The target is a methyltransferase small domain-containing protein from candidate division MSBL1.

Target sequence: MKLEVPEGVYKPAEDTFLLADNLEVKKGESVLEIGTGCGLLSILAAKEGARVTATDISPKAIKCAEENSEKLEVRAKIKFRKGDLFDPVERKNFDLIVFNPPYLPVPDAESPKAALERSWNGGKDGRKVIDRFLDQVEGHLNRGGRFSFIQSSLSDVGKTLKSLEGKKFRVNMRTEKLSFERLYLFQVTSAGQ

Starting binder sequence: MKPKITIFIDIENGEVKVILESDGDESSEKFAKELFEEFKKILKKVYKDPDKLKLKLELIKVK

Predicted structure:
């Protein structure tokens, strides 16, 4: 499968491939991809027969993913929405939610803590997005639904696991070692399944 | 073969299993053991009764 990835759209990398290699979708399931980029995961899900909603904050990414889905003849199976996290889908629920968040460090313009900028900066921004996702994701799952996301070892994995404590979830993780970090794929399912 | 590590966590029952699938190379096994120790520390901080944690490391040789 060949995708076109213009300048300014995230090129698939180890994080994308870790999600893609572990994507398990059944025909007829509803799937949300947050941060679709060039559309790789949404197109794969659509080829498996899913009904896909793909979101991104970048209009350029949305256009890229639309064009790729047309060329790969799955455009009719994918609804594209511009927006942040769950904003574009506020009253919709899904069988599977997939998210490859930015787990990046503080922007170069700001040092952490200089620190302290008091409690919101910035070495933690990737974490902040993950927390917002985790706070909202359960409210967008169909009964028996599941979600998957990537997190770097540079983000606090213990905090992620603690946020899932006391909920009826099972966590299956895959990891890949990179040069300076590990990537974790979280696959979270309902324990009542 | 590219080593594959799966971490299964059942938070409700306090079960953690780390599974390494590799060709048996020393580097991959060392990484899996380090990761297991790291998750042991993490889960002892997360779980209210760490003495009830059921922790298992499996090293599976695949060719």
């Amino acid at each position: 499968m060949k995708l076109e990835v213009p300048e300014g759209v995230y090129k698939p990398a180890e994080d994308t491939f870790l999600l893609a290699d572990n994507l398990e979708v059944k025909k007829g399931e509803s799937v949300l991809e947050i941060g679709t980029g060039c559309g790789l995961l949404s197109i794969l899900a659509a080829k498996e027969g899913a009904r896909v909603t793909a979101t991104d904050i970048s209009p350029k990414a949305i256009k890229c993913a639309e064009e790729n889905s047309e060329k790969l003849e799955v455009r009719a199976k994918i609804k594209f929405r511009k927006g942040d996290l769950f904003d574009p889908v506020e009253r919709k629920n899904f069988d599977l939610i997939v998210f490859n968040p930015p787990y990046l460090p503080v922007p170069d313009a700001e040092s952490p803590k200089a620190a302290l900028e008091r409690s919101w900066n910035g070495g933690k921004d990737g974490r902040k997005v993950i927390d917002r996702f985790l706070d909202q994701v359960e409210g967008h799952l169909n009964r028996g639904g599941r979600f998957s996301f990537i997190q770097s070892s540079l983000s606090d994995v213990g905090k992620t696991l603690k946020s899932l404590e006391g909920k009826k979830f099972r966590v299956n993780m895959r990891t890949e070692k990179l040069s300076f970090e590990r990537l974790y794929l979280f696959q979270v399912t309902s324990a009542g399944q | 073969m590219k080593p594959k590590i799966t971490i299964f966590i059942d938070i409700e029952n306090g079960e953690v299993k780390v599974i390494l699938e590799s060709d048996g190379d020393e580097s991959s096994e060392k990484f899996a053991k380090e990761l297991f120790e790291e998750f042991k520390k993490i889960l002892k901080k997360v779980y209210k009764d760490p003495d009830k944690l059921k922790l298992k490391l499996e090293l599976i040789k695949v060719k």

All structures and outcomes here are computed predictions, untested by experiment.

Would F to D at position 31 make the binder better?

Result: Probably yes, by a wide margin. In the binder's helix, F31 rests against target K177 and R182, whereas D31 forms a salt bridge with R182, which binder E38 gives up. An acid seems to suit this positive patch better than an aromatic ring. This candidate becomes the template, the basis for further replacements.

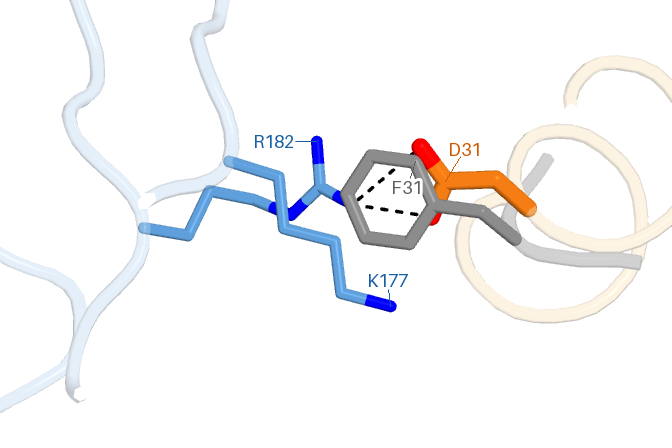
F to D at position 31, with the old side chain gray, the new one orange, and target K177 and R182 blue. Throughout, dashed lines are the polar contacts of just the one model drawn; only those that persist from model to model count as bonds in the text.

Do F to A at position 39 and I to K at position 42 make a better binder?

Result: No, a far worse one is predicted. The helix's F39 lies against target V157, M173 and Y184, while A39 only grazes L154. Binder residue 42 shifts from brushing target G158 and L161 to meeting S155. A charge beside this hydrophobic patch may be costly, but neither replacement can be singled out.

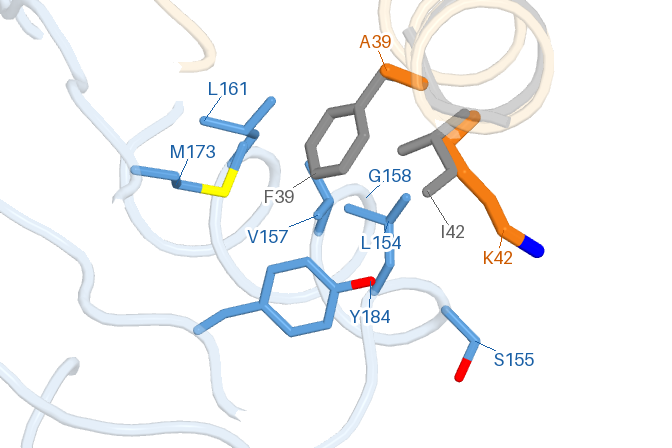
F to A at position 39 and I to K at position 42, with target S155, V157, M173 and Y184.

Evaluate I to R at position 7 with V to Y at position 46: better, worse or equivalent?

Result: Far worse, by prediction. In the template, strand residue I7 pairs with target M173, and helix residue V46 meets target G158 and K162. The candidate cannot be placed reliably, so crowding by the larger side chains is only a guess.

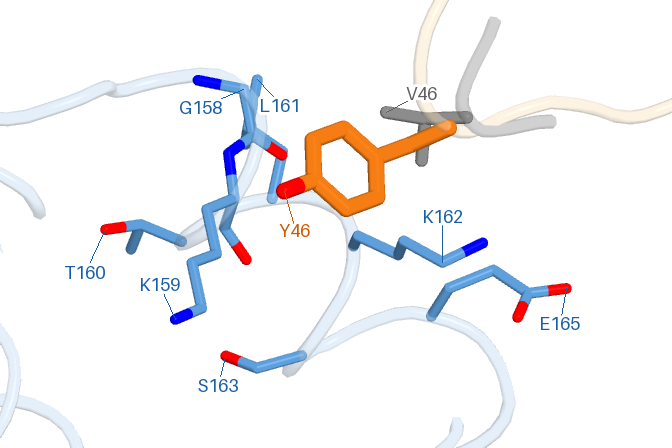
V to Y at position 46, overlaid on the template's pose, with target G158, L161 and K162.

How does a candidate with I to Q at position 5 and I to K at position 11 compare with the template in predicted affinity?

Result: It falls far short. Strand residue 5 trades packing against target T175 for hydrogen bonds to T175 and R182. Loop residue 11 keeps target E165 but loses L164. The new polar bonds apparently cannot repay the lost hydrophobic contact.

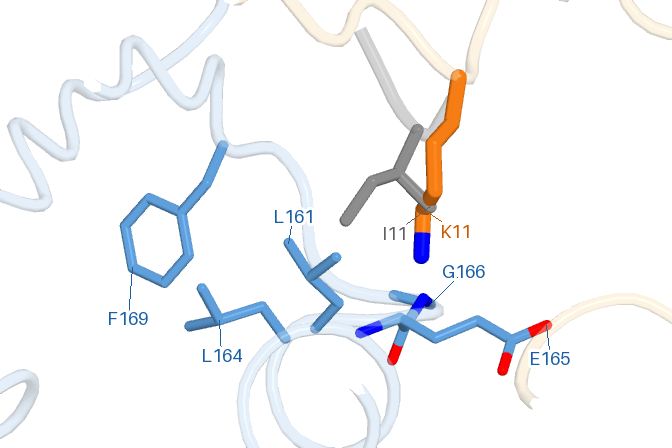
I to K at position 11, with target L164 and E165.

Assume F to N at position 8 and L to M at position 43 are introduced. Is binding predicted to drop?

Result: No, it is predicted to rise. Strand residue 8 now hydrogen-bonds to target N172 instead of leaning on it, plausibly a better polar match. Helix residue 43 skims target L161 either way, and binder I11 gains contact with L161. Either replacement could be responsible, and both enter the template.

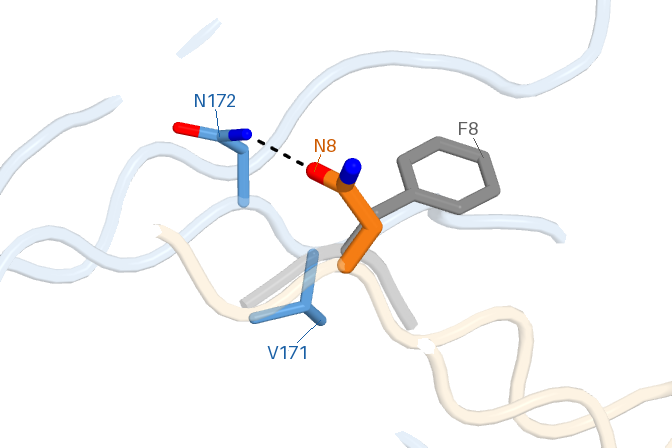
F to N at position 8, with target V171 and N172.

Would K to S at position 4 and M to L at position 43 improve the binder?

Result: Probably not; it looks far worse. Strand residue K4 lies along target R174 despite their like charges, and S4 hardly reaches it. Residue 43 still skims target L161, while binder E12 loses a hydrogen bond to target G166. Length may matter at position 4, though the return to L43 could also contribute.

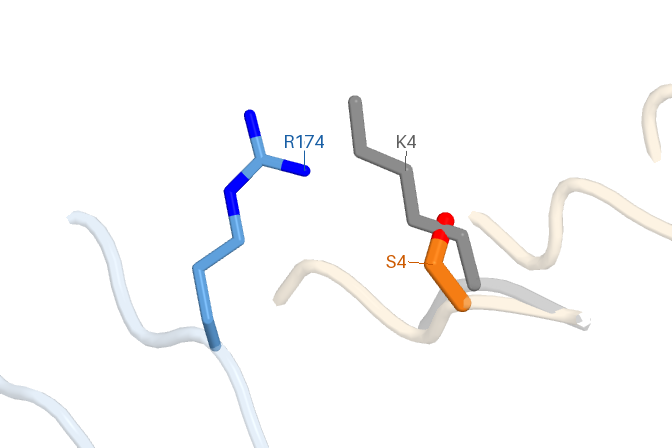
K to S at position 4, with target R174.

Do I to L at position 11 and L to V at position 35 make a better binder?

Result: Yes, they are predicted to. L11 keeps target L164 but leaves L161 and E165, and helix residue 35 stays against target R182. Elsewhere, binder I7 reaches target Y184 and binder E34 forms a salt bridge with target K177, so the benefit may be indirect. Both replacements join the template.

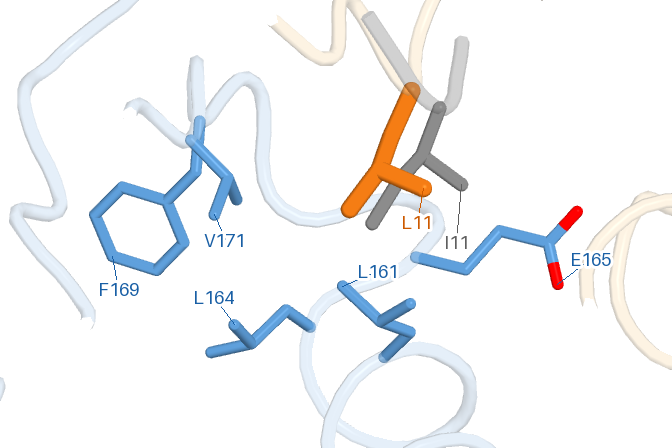
I to L at position 11, with target L161, L164 and E165.

Evaluate K to S at position 4 with I to E at position 5: better, worse or equivalent?

Result: Much worse, as modelled. S4 largely lets go of target R174. E5 gains a salt bridge with target R182 and hydrogen-bonds to T175, but loses I5's packing and backbone pairing there. Binder K2 also loses its bridge to target E176, suggesting that this end of the strand loosens.

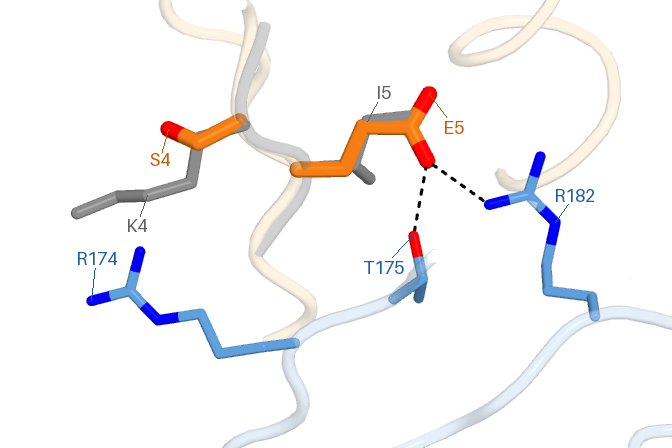
K to S at position 4 and I to E at position 5, with target R174, T175 and R182.

How does L to F at position 11 compare with the template in predicted affinity?

Result: It matches closely. The ring retains target L164 and adds L161, E165 and V171. This loop site seems to accept a larger hydrophobic group without rewarding it, and the template keeps L11.

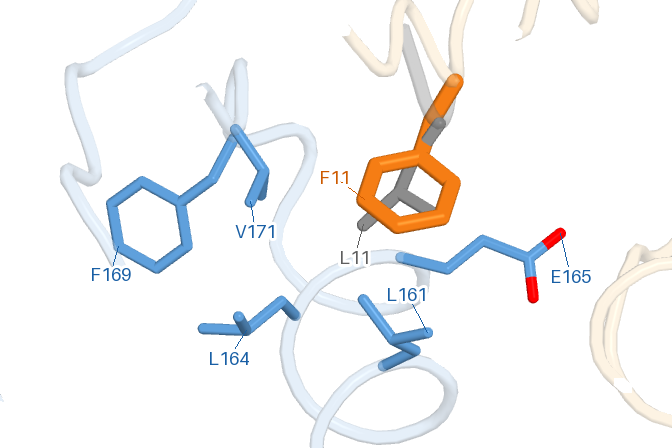
L to F at position 11, with target L161, L164, E165 and V171.

Assume I to W at position 7 and I to D at position 9. Is binding predicted to drop?

Result: Yes, a steep drop is predicted. Binder I7 and I9 pair with the backbones of target M173 and V171, their side chains covering M173, T175, Y184 and L161. No trustworthy bound arrangement emerges for the candidate. Added bulk or a buried charge may disrupt the pairing.

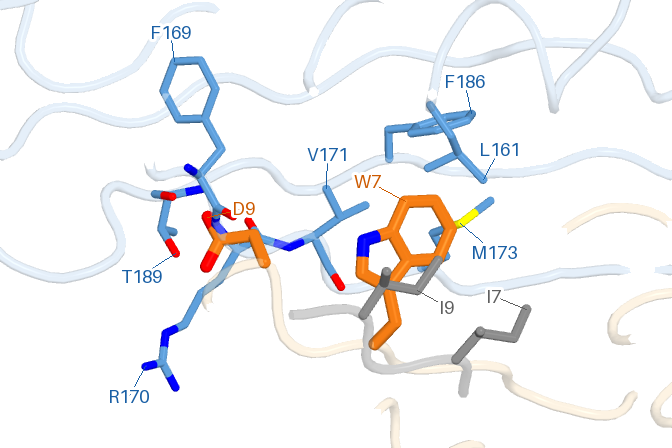
I to W at position 7 and I to D at position 9, overlaid on the template's pose, with target L161, V171 and M173.

Would K to R at position 4 and F to T at position 39 make the binder better?

Result: Probably not; it looks unchanged. R4 lies along target R174 as K4 does. T39 gives up the ring's contacts with target V157, L161, M173 and Y184. New packing of binder I9 and V35 against target M173 and T175, respectively, may compensate. The template stays.

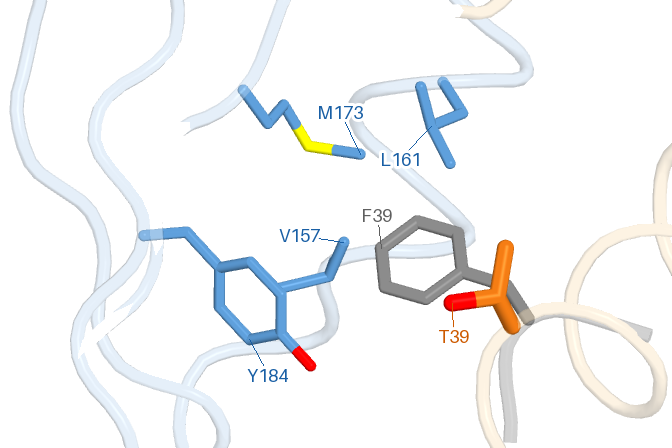
F to T at position 39, with target V157, L161, M173 and Y184.

Do D to F at position 10 and K to L at position 48 make a better binder?

Result: No, the prediction is much worse. Strand residue 10 exchanges its salt bridge with target R170 for simple packing, and loop residue 48 loses its hold on target E165. Both replacements remove a charge complementary to the target, a likely cost.

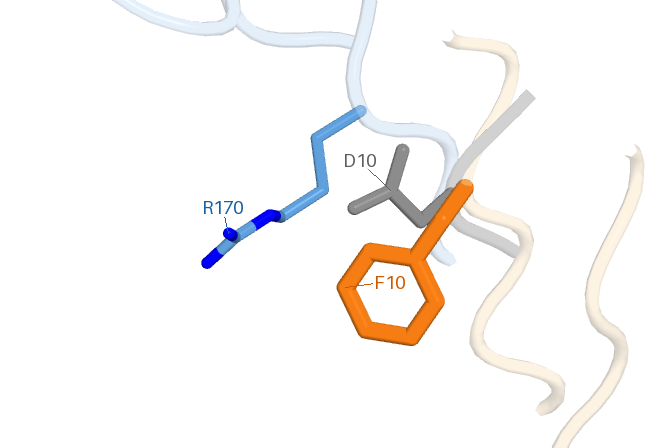
D to F at position 10, with target R170.

Evaluate I to E at position 5 with V to Q at position 46: better, worse or equivalent?

Result: Predicted to be far worse. E5 keeps backbone pairing with target T175 but loses the packing, and bridges to target R182 while binder D31 ceases to. Residue 46 trades target L161 for K159. The candidate seems to sacrifice hydrophobic contact while reshuffling salt bridges.

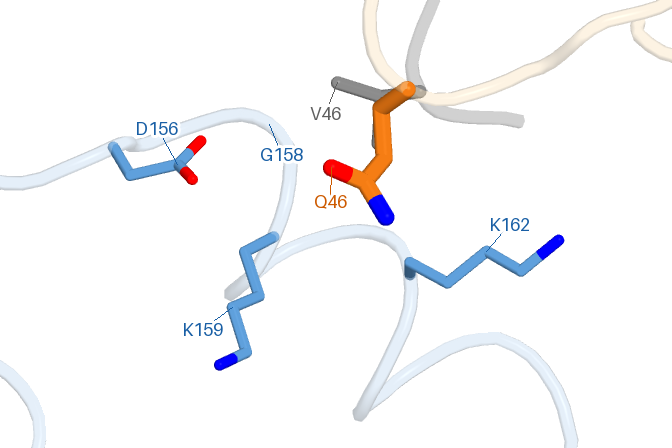
V to Q at position 46, with the template overlaid on the new pose beside target G158, K159 and K162.

How does K to R at position 4 alone compare with the template in predicted affinity?

Result: They are about level. Both long, positive side chains rest against target R174, so reach may offset the repulsion. The template keeps K4.

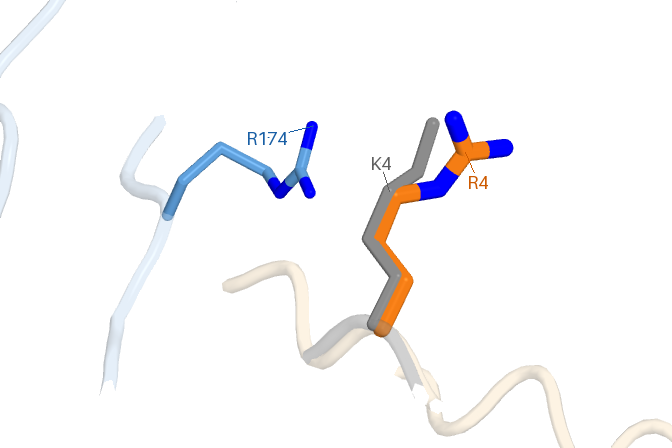
K to R at position 4, with target R174.

Assume D to P at position 31 and K to L at position 48. Is binding predicted to drop?

Result: Yes, it is predicted to fall sharply. P31 cannot form the salt bridge with target R182, and binder E34 loses its bridge to target K177. L48 retains a backbone hydrogen bond to target E165 but not the packing. Lost charge pairing may explain this, and proline could also disturb the helix.

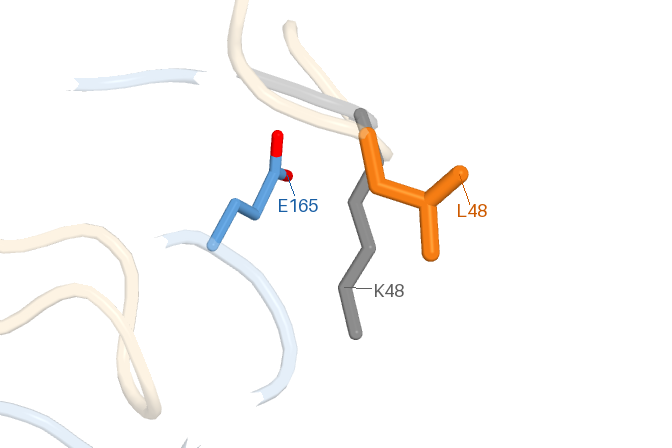
K to L at position 48, with target E165.

Would D to N at position 31 and V to P at position 35 improve the binder?

Result: Probably not; it looks far worse. Neutral N31 loses the bridge to target R182, and P35 scarcely reaches that residue, which V35 sits against. Binder I7 and I9 lose some packing too. Either the missing charge or a proline within the helix could be responsible.

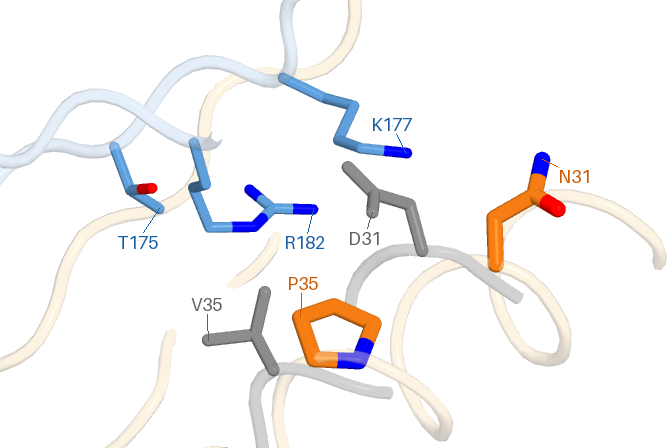
D to N at position 31 and V to P at position 35, with target T175, K177 and R182.

Does F to I at position 39 make a better binder?

Result: No, it is predicted to be about the same. Of the ring's target partners, I39 only brushes Y184, while binder V35 and I42 gain target T175 and V157, respectively. As with threonine here, neighbors appear to fill in. The template keeps F39.

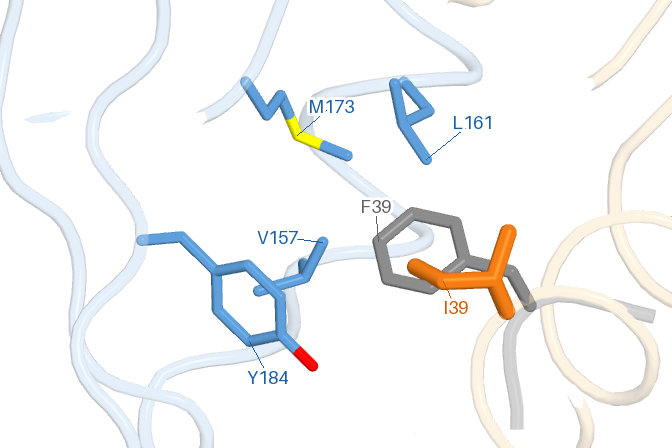
F to I at position 39, with target V157, L161, M173 and Y184.

The best design overall carries N8, L11, D31, V35 and M43, and is predicted to be far better than the start, with a confidently modelled interface.

Final binder sequence: MKPKITINIDLENGEVKVILESDGDESSEKDAKEVFEEFKKIMKKVYKDPDKLKLKLELIKVK

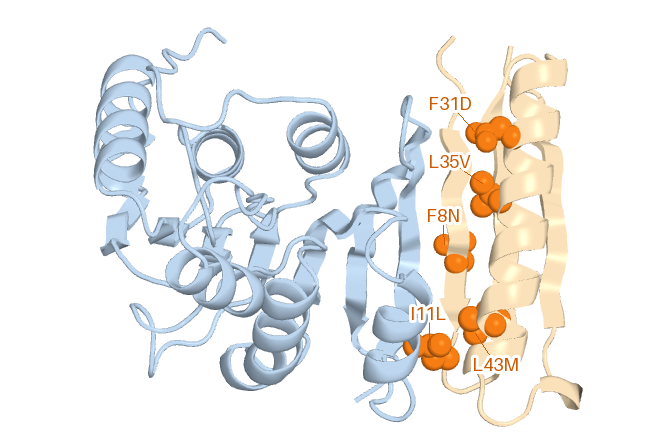
The whole final complex, with the target pale blue, the binder pale orange, and side chains that differ from the start as orange spheres.

What does this target want from a binder?

The predictions favor a binder strand paired with target V171, M173 and T175, with isoleucine at positions 5, 7 and 9 and a hydrophobic residue at 11 facing target L164. In the helix, the clearest preference is aspartate at 31, opposite target R182. Binder K2, D10, E34 and K48 complement target E176, R170, K177 and E165, respectively. Paired replacements suggest, less firmly, a long side chain at 4, a polar one at 8, methionine at 43, and valine at 35 and 46. Position 39 accepts threonine or isoleucine despite phenylalanine's broad contact.

The predictions disfavor candidates that put polar or charged groups at hydrophobic positions 5, 7, 9, 11, 42 and 46, remove complementary charges, or place proline in the helix. Those replacements all come in pairs, so their individual costs remain uncertain.